The target is a cupin type-1 domain-containing protein from Halobacteria, possibly a single domain of it.

Target sequence: MATFSTPAIGGADGQAYRFLDTLAYVRVPGTATDGRLSVVDLRMREGHTTPMHVHEDADEAFHVLEGELTAHRPDGTNTVTAGESVVLPRGEPHAVVVESQARAVVSTTPAGFDEFVTAVGEPTDDETVPTEPPSEAAIGRVEELGPEHGISIRGPPPRP

Starting binder sequence: SLEFARETRAKVRELAANGEDALAFMIEVFEGIGELIRKKGPNGKMKIPHEMFMELLEILEEAIEEKRRREAQ

Backbone model:
């Protein structure tokens, strides 16, 4: 039984990306909204983590459809489950820790994260959620490409 | 509930039928949801029912497709 669907996307043909240790789809590319909004659908394994990082130019909203994740911010943490949403404002450090296999739709205003996903990620025909942590090569691409996409790494994941 | 999504879909279809910018309207809806969560949700978190959110996303995609159709004359 499939618990995740391949989305229809406006102006793109539903290409899956392996983005670090996530399966990602660009549902609404920034080119479709004059750069004002992008929407990325992420499927994430239990244990997926991000470093503490900042999106310098865009606010991020995680809309959790399945599973559970914790958003870590300097002033506290929020556990976010299916049917809940959290906003992670630009300029403020945050990290995400996935507590159980999750699907979240990430909207950003303005767009840009969509281009980061496709620049760092690798197109794939394998639509299964990755089960292993990201490769060193993928981490290297984030470190290399993050700054030009407004992503600044500020510290290690809150949990290894 | 789904009532907000139904009203939103009706507005998008009205705007599109009048040749007006339904996509700009939907972008503003998504911007407004983000601002609402930030202002009224404890620690920037809020309950957004799954069905309502998915309906809004479908409506956004509809508005994008309608705009693409008009531009692909």
């Amino acid at each position: 039984m499939a618990t995740f669907s391949t989305p229809a996307i406006g102006g793109a043909d539903g290409q899956a990306y392996r983005f670090l240790d996530t399966l990602a789809y660009v549902r609404v590319p920034g080119t479709a909204t004059d750069g004002r909004l992008s929407v990325v659908d992420l499927r994430m394994r239990e244990g997926h983590t991000t470093p503490m990082h900042v999106h310098e130019d865009a606010d991020e909203a995680f809309h959790v459809l399945e599973g559970e994740l914790t958003a870590h911010r300097p002033d506290g943490t929020n556990t976010v489950t299916a049917g809940e949403s959290v906003v992670l404002p630009r300029g403020e450090p945050h990290a995400v820790v996935v507590e159980s296999q999750a699907r979240a739709v990430v909207s950003t205003t303005p767009a840009g994260f969509d281009e980061f996903v496709t620049a760092v990620g690798e197109p794939t025909d394998d639509e299964t959620v990755p089960t292993e942590p990201p490769s060193e090569a993928a981490i290297g691409r984030v470190e290399e490409l993050g700054p030009e996409h407004g992503i600044s790494i500020r510290g290690p994941p809150p949990r290894p | 509930s789904l009532e907000f999504a139904r009203e939103t879909r009706a507005k998008v279809r009205e705007l599109a039928a009048n040749g007006e910018d339904a996509l700009a309207f939907m972008i503003e809806v998504f911007e407004g949801i983000g601002e609402l969560i930030r202002k009224k949700g404890p620690n920037g978190k809020m309950k957004i029912p799954h069905e309502m959110f998915m309906e809004l996303l479908e409506i956004l995609e509809e508005a994008i497709e309608e705009k693409r159709r008009r531009e692909a004359q």

All structures and binding effects here are computed rather than measured, and experiments might show something different.

Round 1. What does K45D, in the binder's loop, do to the starting design?

Result: Predicted binding is far weaker. K45 lies against the target's N78, V80 and E84, with a salt bridge to E84 and a hydrogen bond to the T79 backbone. D45 holds no steady contact, and neighbouring loop residues lose their backbone bonds to the target's N78, S85 and V87. A short acid near E84 probably unsettles the loop. The starting design remains the incumbent, the best so far.

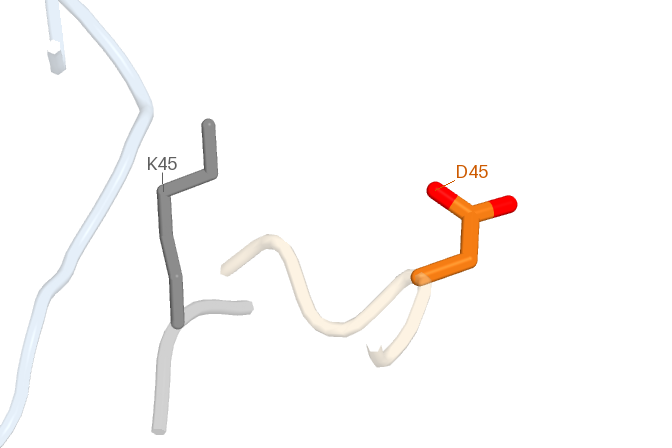
K45D, with the old binder overlaid on the new pose, the old side chain gray and the new orange; target residues, blue in close-ups, are too distant to appear. These views use one predicted model apiece and draw its polar contacts as dashes; a bond that most other predictions lack is treated as absent in the text.

Round 2. How does I64V, in the binder's helix 3, fare?

Result: It ranks higher and is carried forward. I64 touches the target's V28 and A32. Valine keeps A32, while binder L60 takes over V28 and binder I37 reaches V86. The smaller side chain may let the helix settle more comfortably.

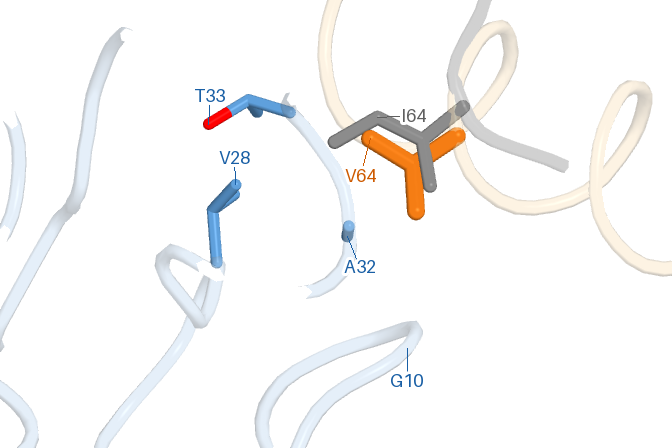
I64V with target residues V28, A32 and T33.

Round 3. What follows from E61D in helix 3?

Result: Predicted affinity falls sharply. Aspartate keeps the salt bridge to the target's R27 and adds contact with I9, but binder V64 leaves A32 and binder I37 leaves V86. Charge alone is not enough, and reaching R27 with a shorter side chain may pull the binder out of place.

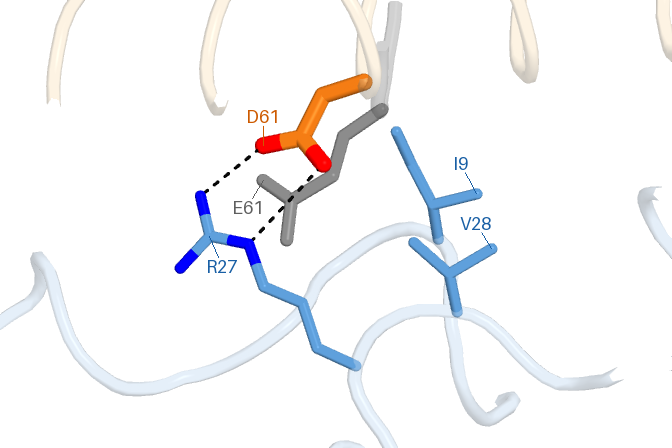
E61D with target residues I9, R27 and V28.

Round 4. How do L23V in helix 2, I48N in the loop and M54I in helix 3 fare together?

Result: The set is predicted to be severely damaging. V23 meets the target's T33, and N48 trades packing on S85 for hydrogen bonds to H63 and S85. However, I54 only grazes the target's L65, where methionine rested, and binder G44 loses its backbone bond to V87. No single mutation can be blamed.

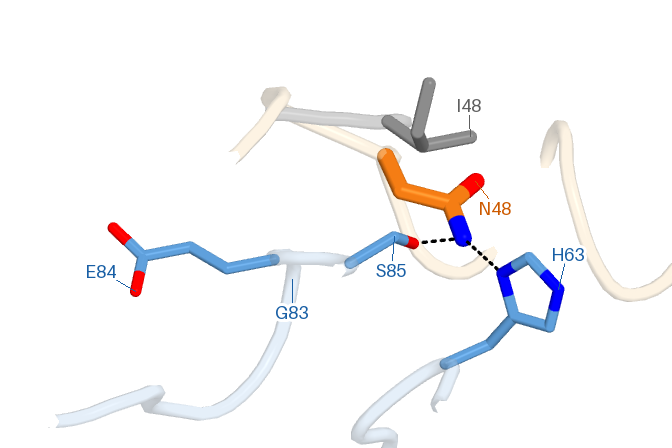
I48N with target residues H63, G83, E84 and S85.

Round 5. What is the effect of G34I in helix 2?

Result: Predicted affinity rises, giving a new incumbent. Glycine hardly reaches the target's V87, whereas isoleucine sits against A61, V87, S107 and T109. Filling this space with a nonpolar side chain apparently outweighs the contacts lost elsewhere with the target's L37 and L65.

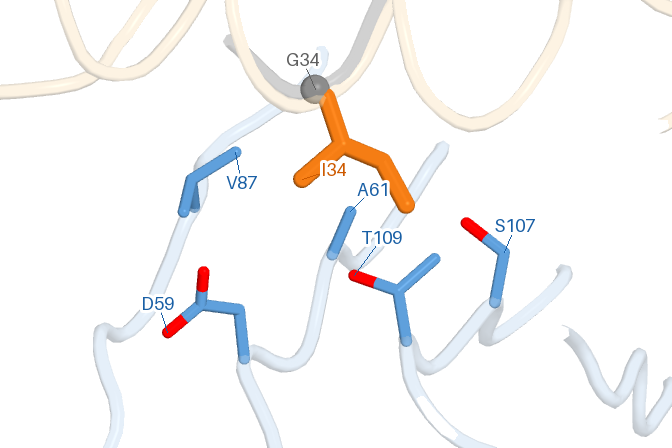
G34I with target residues A61, V87, S107 and T109.

Round 6. What about I34M at the same position?

Result: It is predicted to be tolerated, ranking about level, so I34 stays. Methionine retains isoleucine's partners and extends to the target's D59, E60 and T108. Once the space is filled, extra reach seems to add little.

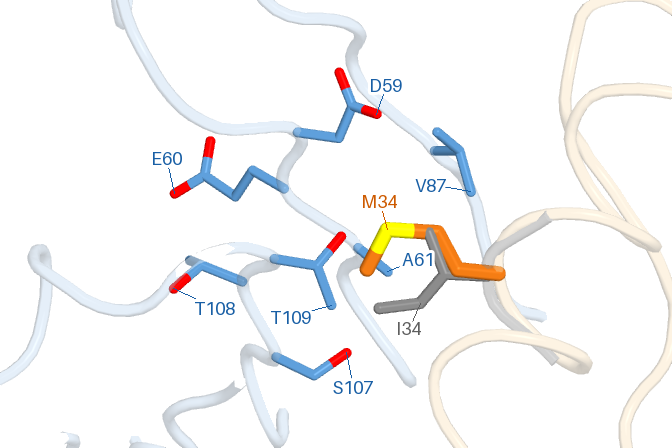
I34M with target residues D59, E60, A61, V87 and T108.

Round 7. How do R38Y in helix 2, K45R in the loop and L60V in helix 3 compare with the incumbent?

Result: The variant is inferior by the score. Y38 adds the target's P89 to the existing V87 contact. R45 keeps the E84 salt bridge but loses the bond to the T79 backbone, and V60 only brushes V28, which leucine packed against. Either loss could matter, but their effects cannot be separated.

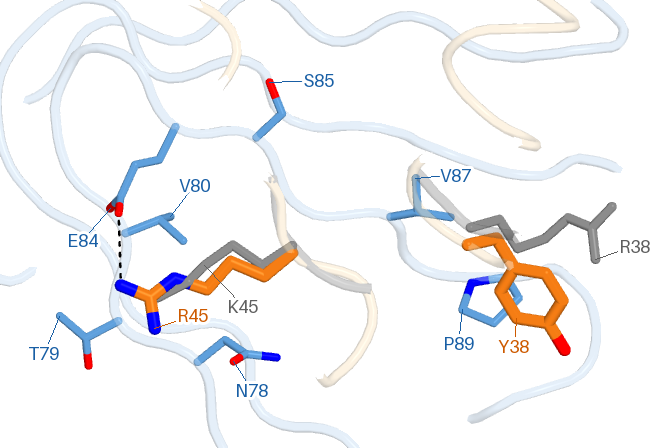
K45R and R38Y with target residues T79, E84, V87 and P89.

Round 8. What does R68H do near the end of helix 3?

Result: Predicted binding is essentially unchanged, and R68 stays. Arginine merely skims the target's G11, P29 and A32, and histidine makes no lasting contact, so this position probably contributes little.

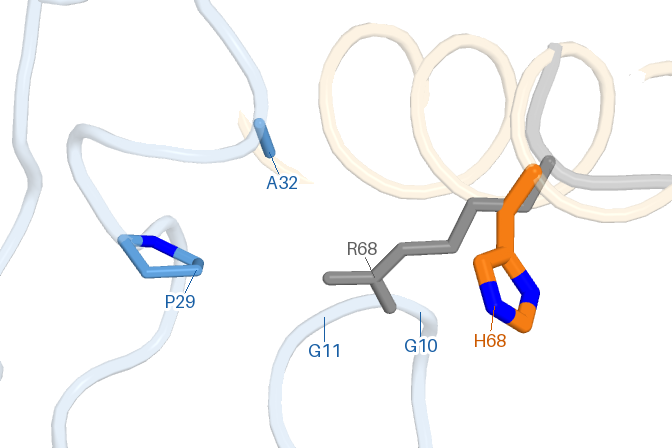
R68H with target residues G11, P29 and A32.

Round 9. How does I48S fare in the loop?

Result: It ranks about level and is not adopted. Serine preserves the backbone bond to the target's G83 and replaces packing on S85 with hydrogen bonding to it. A small polar side chain can apparently stand in for a nonpolar one here.

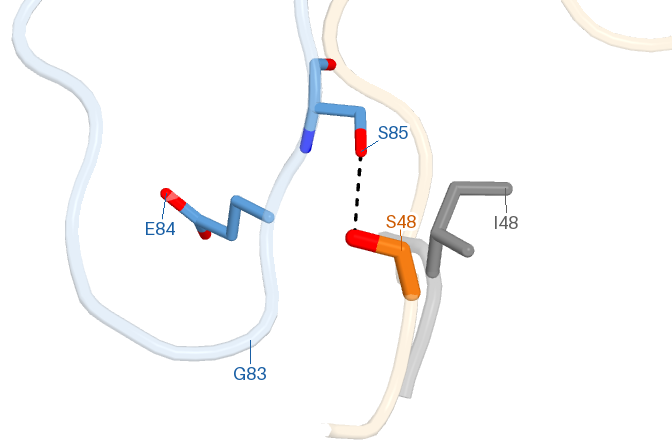
I48S with target residues G83, E84 and S85.

Round 10. What happens with K47E, a charge reversal in the loop?

Result: Predicted affinity holds steady, and K47 stays. Both side chains make only glancing contact with the target's G83 and E84. Unlike position 45, this one has no salt bridge to lose, which may explain why it accepts an acid.

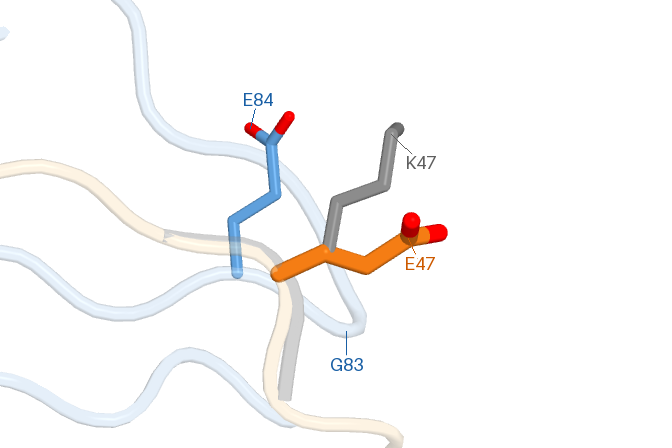
K47E with target residues G83 and E84.

Round 11. What do L23I and R38Y in helix 2 do alongside E61T in helix 3?

Result: The combination ranks lower. I23 stays as marginal to the target's A32 as leucine was, and Y38 again reaches P89. T61 touches the target's R27 but cannot form a salt bridge, a plausible cost that this set does not isolate.

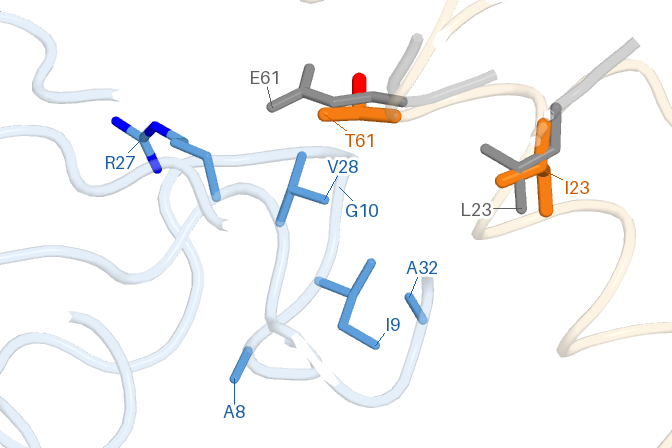
E61T and L23I with target residues I9, R27, V28 and A32.

Round 12. What is the effect of E61S alone?

Result: Predicted binding is weaker. Serine gives up the salt bridge to the target's R27 and only brushes P7. Together with E61D, this suggests that the position needs both glutamate's charge and its length, though the contacts do not explain why aspartate costs more than serine.

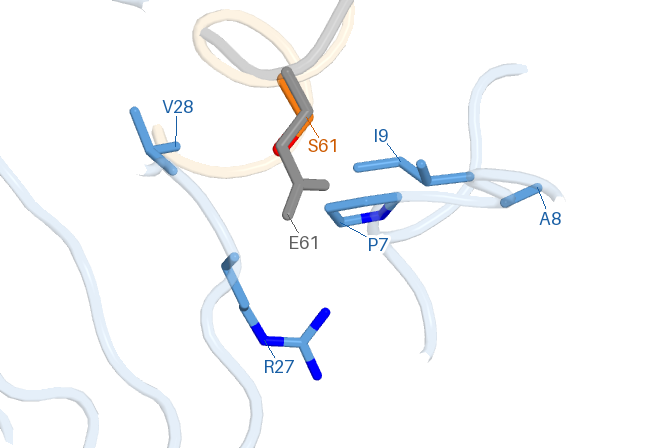
E61S with target residues P7, I9 and R27.

Round 13. How do A16V in helix 1, N43G in the loop and H50N in helix 3 fare?

Result: The set is predicted to be advantageous and becomes the incumbent. Position 16 has no steady target contact before or after. G43 keeps the backbone bond to the target's N78 but not to R73. Where histidine grazed the target's L65 and G83, N50 hydrogen-bonds to their backbones and to H63, and rests on L65. That network is an appealing explanation, but the credit belongs to the set.

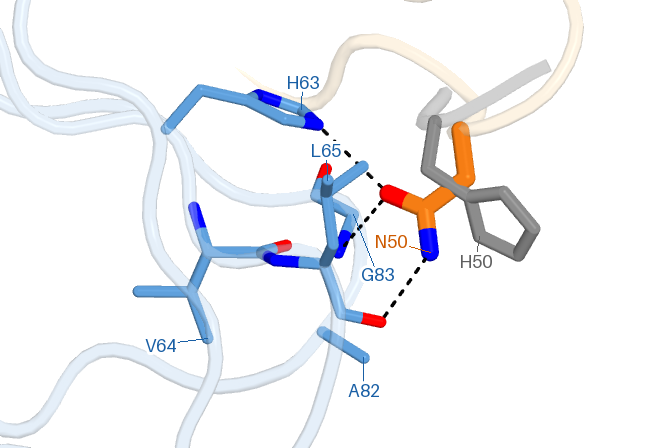
H50N with target residues H63, L65 and G83.

Round 14. What comes of N50D, L57Y and E61F, all in helix 3?

Result: Predicted affinity falls. D50, lacking asparagine's amide hydrogens, loses the bond to the target's L65 backbone. Y57 keeps R27 and V39 and adds I9, while F61 leaves R27 for A12. The lost polar contacts may matter more than the added aromatic packing.

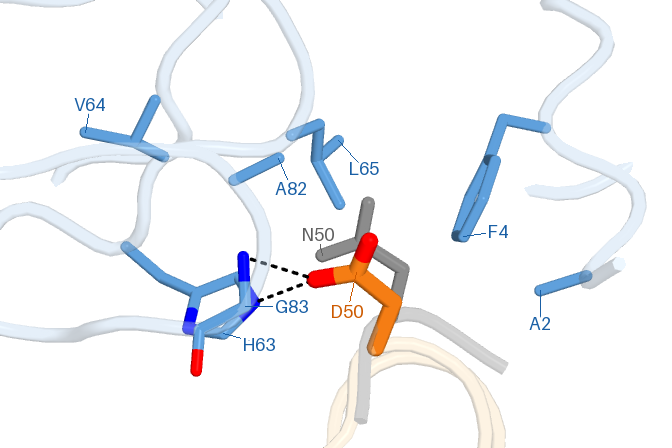
N50D with target residues H63, L65 and G83.

Round 15. How does K45R in the loop fare with F53K and L60M in helix 3?

Result: The trio is inferior by the score. R45 keeps its bonds to the target's T79 and E84. K53 gains backbone bonds to the target's V64 and E84 but abandons V105, and binder N50 loses its bond to H63. M60 barely reaches V28 and L37, both covered by leucine. Poorer nonpolar packing is a possible cause.

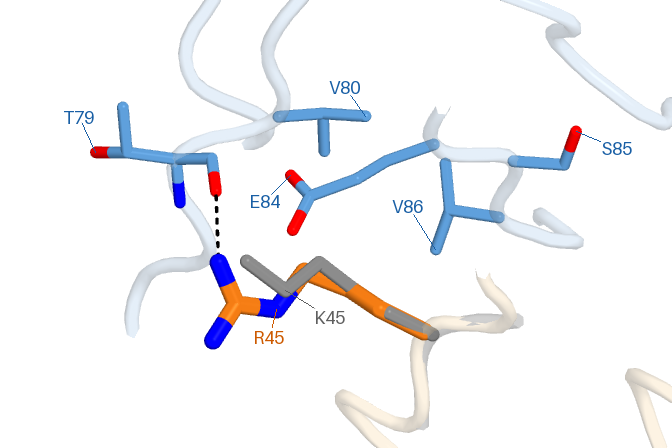
K45R with target residues T79, V80 and E84.

Round 16. What do R38M in helix 2, G43D in the loop and M54L in helix 3 do?

Result: They are predicted to be tolerated, with no clear gain, so the incumbent stands. M38 adds the target's D59 and P89 to V87, D43 keeps the backbone bond to N78, and L54 still rests on L65. Each preserves the role of the residue it replaces.

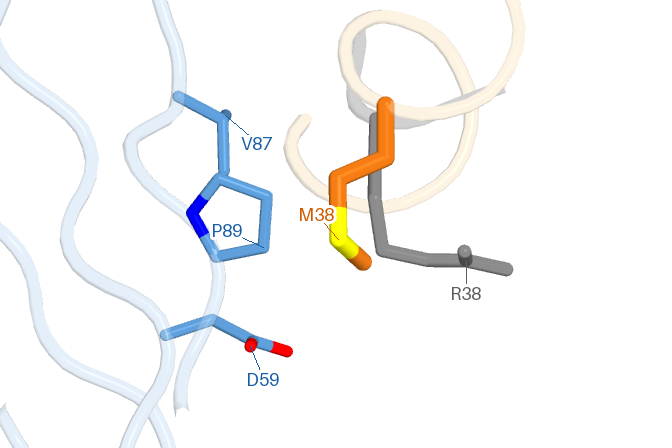
R38M with target residues D59, V87 and P89.

Round 17. What about G43A alone in the loop?

Result: It ranks about the same, and G43 stays. The bond to the target's N78 persists, as with asparagine and aspartate, presumably because it comes from the binder's backbone.

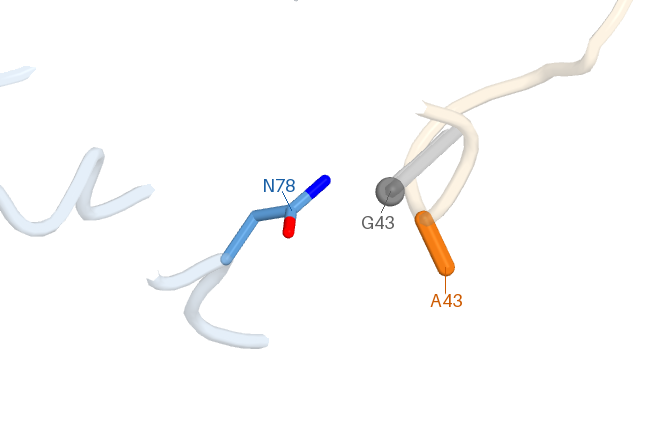
G43A with target residue N78.

Round 18. How do E31L and R38E in helix 2 fare with K45R in the loop?

Result: Predicted binding is about equal, and the set is not adopted. L31 swaps the salt bridge to the target's R36 for packing on T109, while binder E28 picks up R36, perhaps compensating. E38 still touches V87 but brings a like charge near D59. R45 keeps the T79 bond without the E84 salt bridge, so that bridge appears dispensable in this setting.

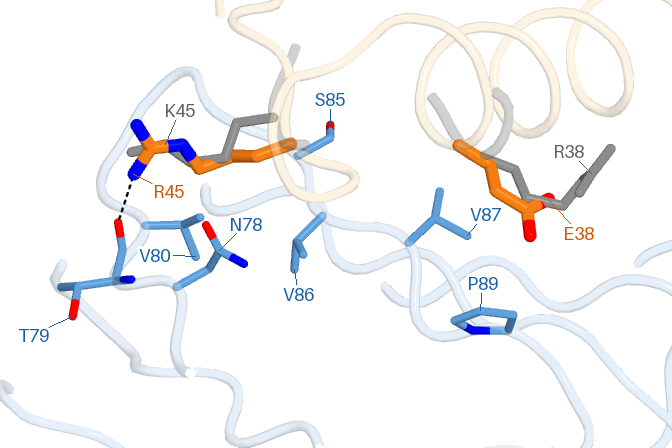
K45R and R38E with target residues T79, V80, V87 and P89.

Round 19. What does F53Y do in helix 3?

Result: Predicted affinity barely moves, and F53 stays. Tyrosine lies against the target's H63 and V105 just as phenylalanine does, and its hydroxyl brings no evident benefit.

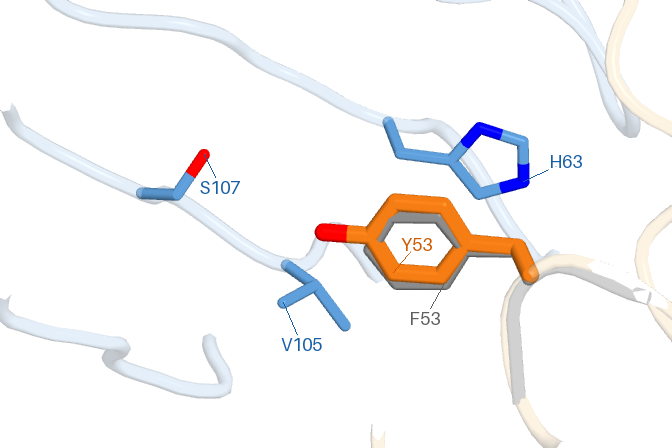
F53Y with target residues H63, V105 and S107.

The best design overall comes from round 13 and carries A16V, G34I, N43G, H50N and I64V. It ranks far higher than the start, and its interface is predicted with confidence.

Final binder sequence: SLEFARETRAKVRELVANGEDALAFMIEVFEGIIELIRKKGPGGKMKIPNEMFMELLEILEEAVEEKRRREAQ

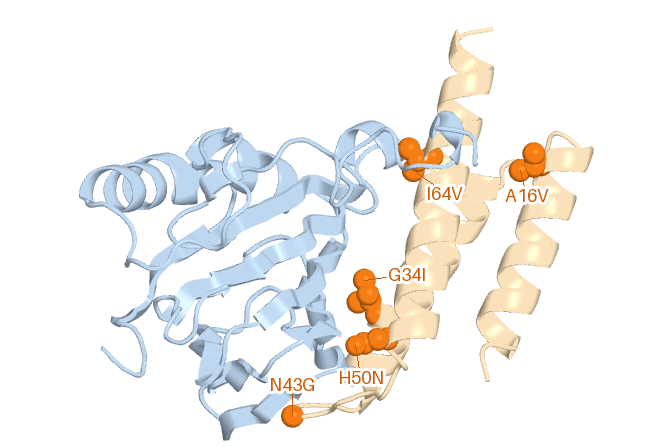
The final complex, with the target pale blue, the binder pale orange and side chains that differ from the start as orange spheres.

Against this target, the predictions favor isoleucine or methionine at binder position 34, filling the space by the target's A61, V87 and T109, and valine over isoleucine at 64, beside A32. They favor glutamate at 61, facing the target's R27, and a long, basic side chain at 45, near T79 and E84. Asparagine at 50 suits the target's H63 and nearby backbone, though its benefit is seen only alongside other mutations.

The modelled interface also rests on backbone bonds from binder residues 43, 46 and 48 to the target's N78, S85 and G83, an aromatic ring at 53 against H63 and V105, and nonpolar packing from binder I27, F30, I37, M54, L57 and L60. Binder positions 38, 43, 47 and 68 appear permissive. The predictions argue most clearly against aspartate at 45 and aspartate or serine at 61, and more tentatively against lysine at 53 or replacing leucine at 60. Additional contacts alone do not ensure stronger predicted binding.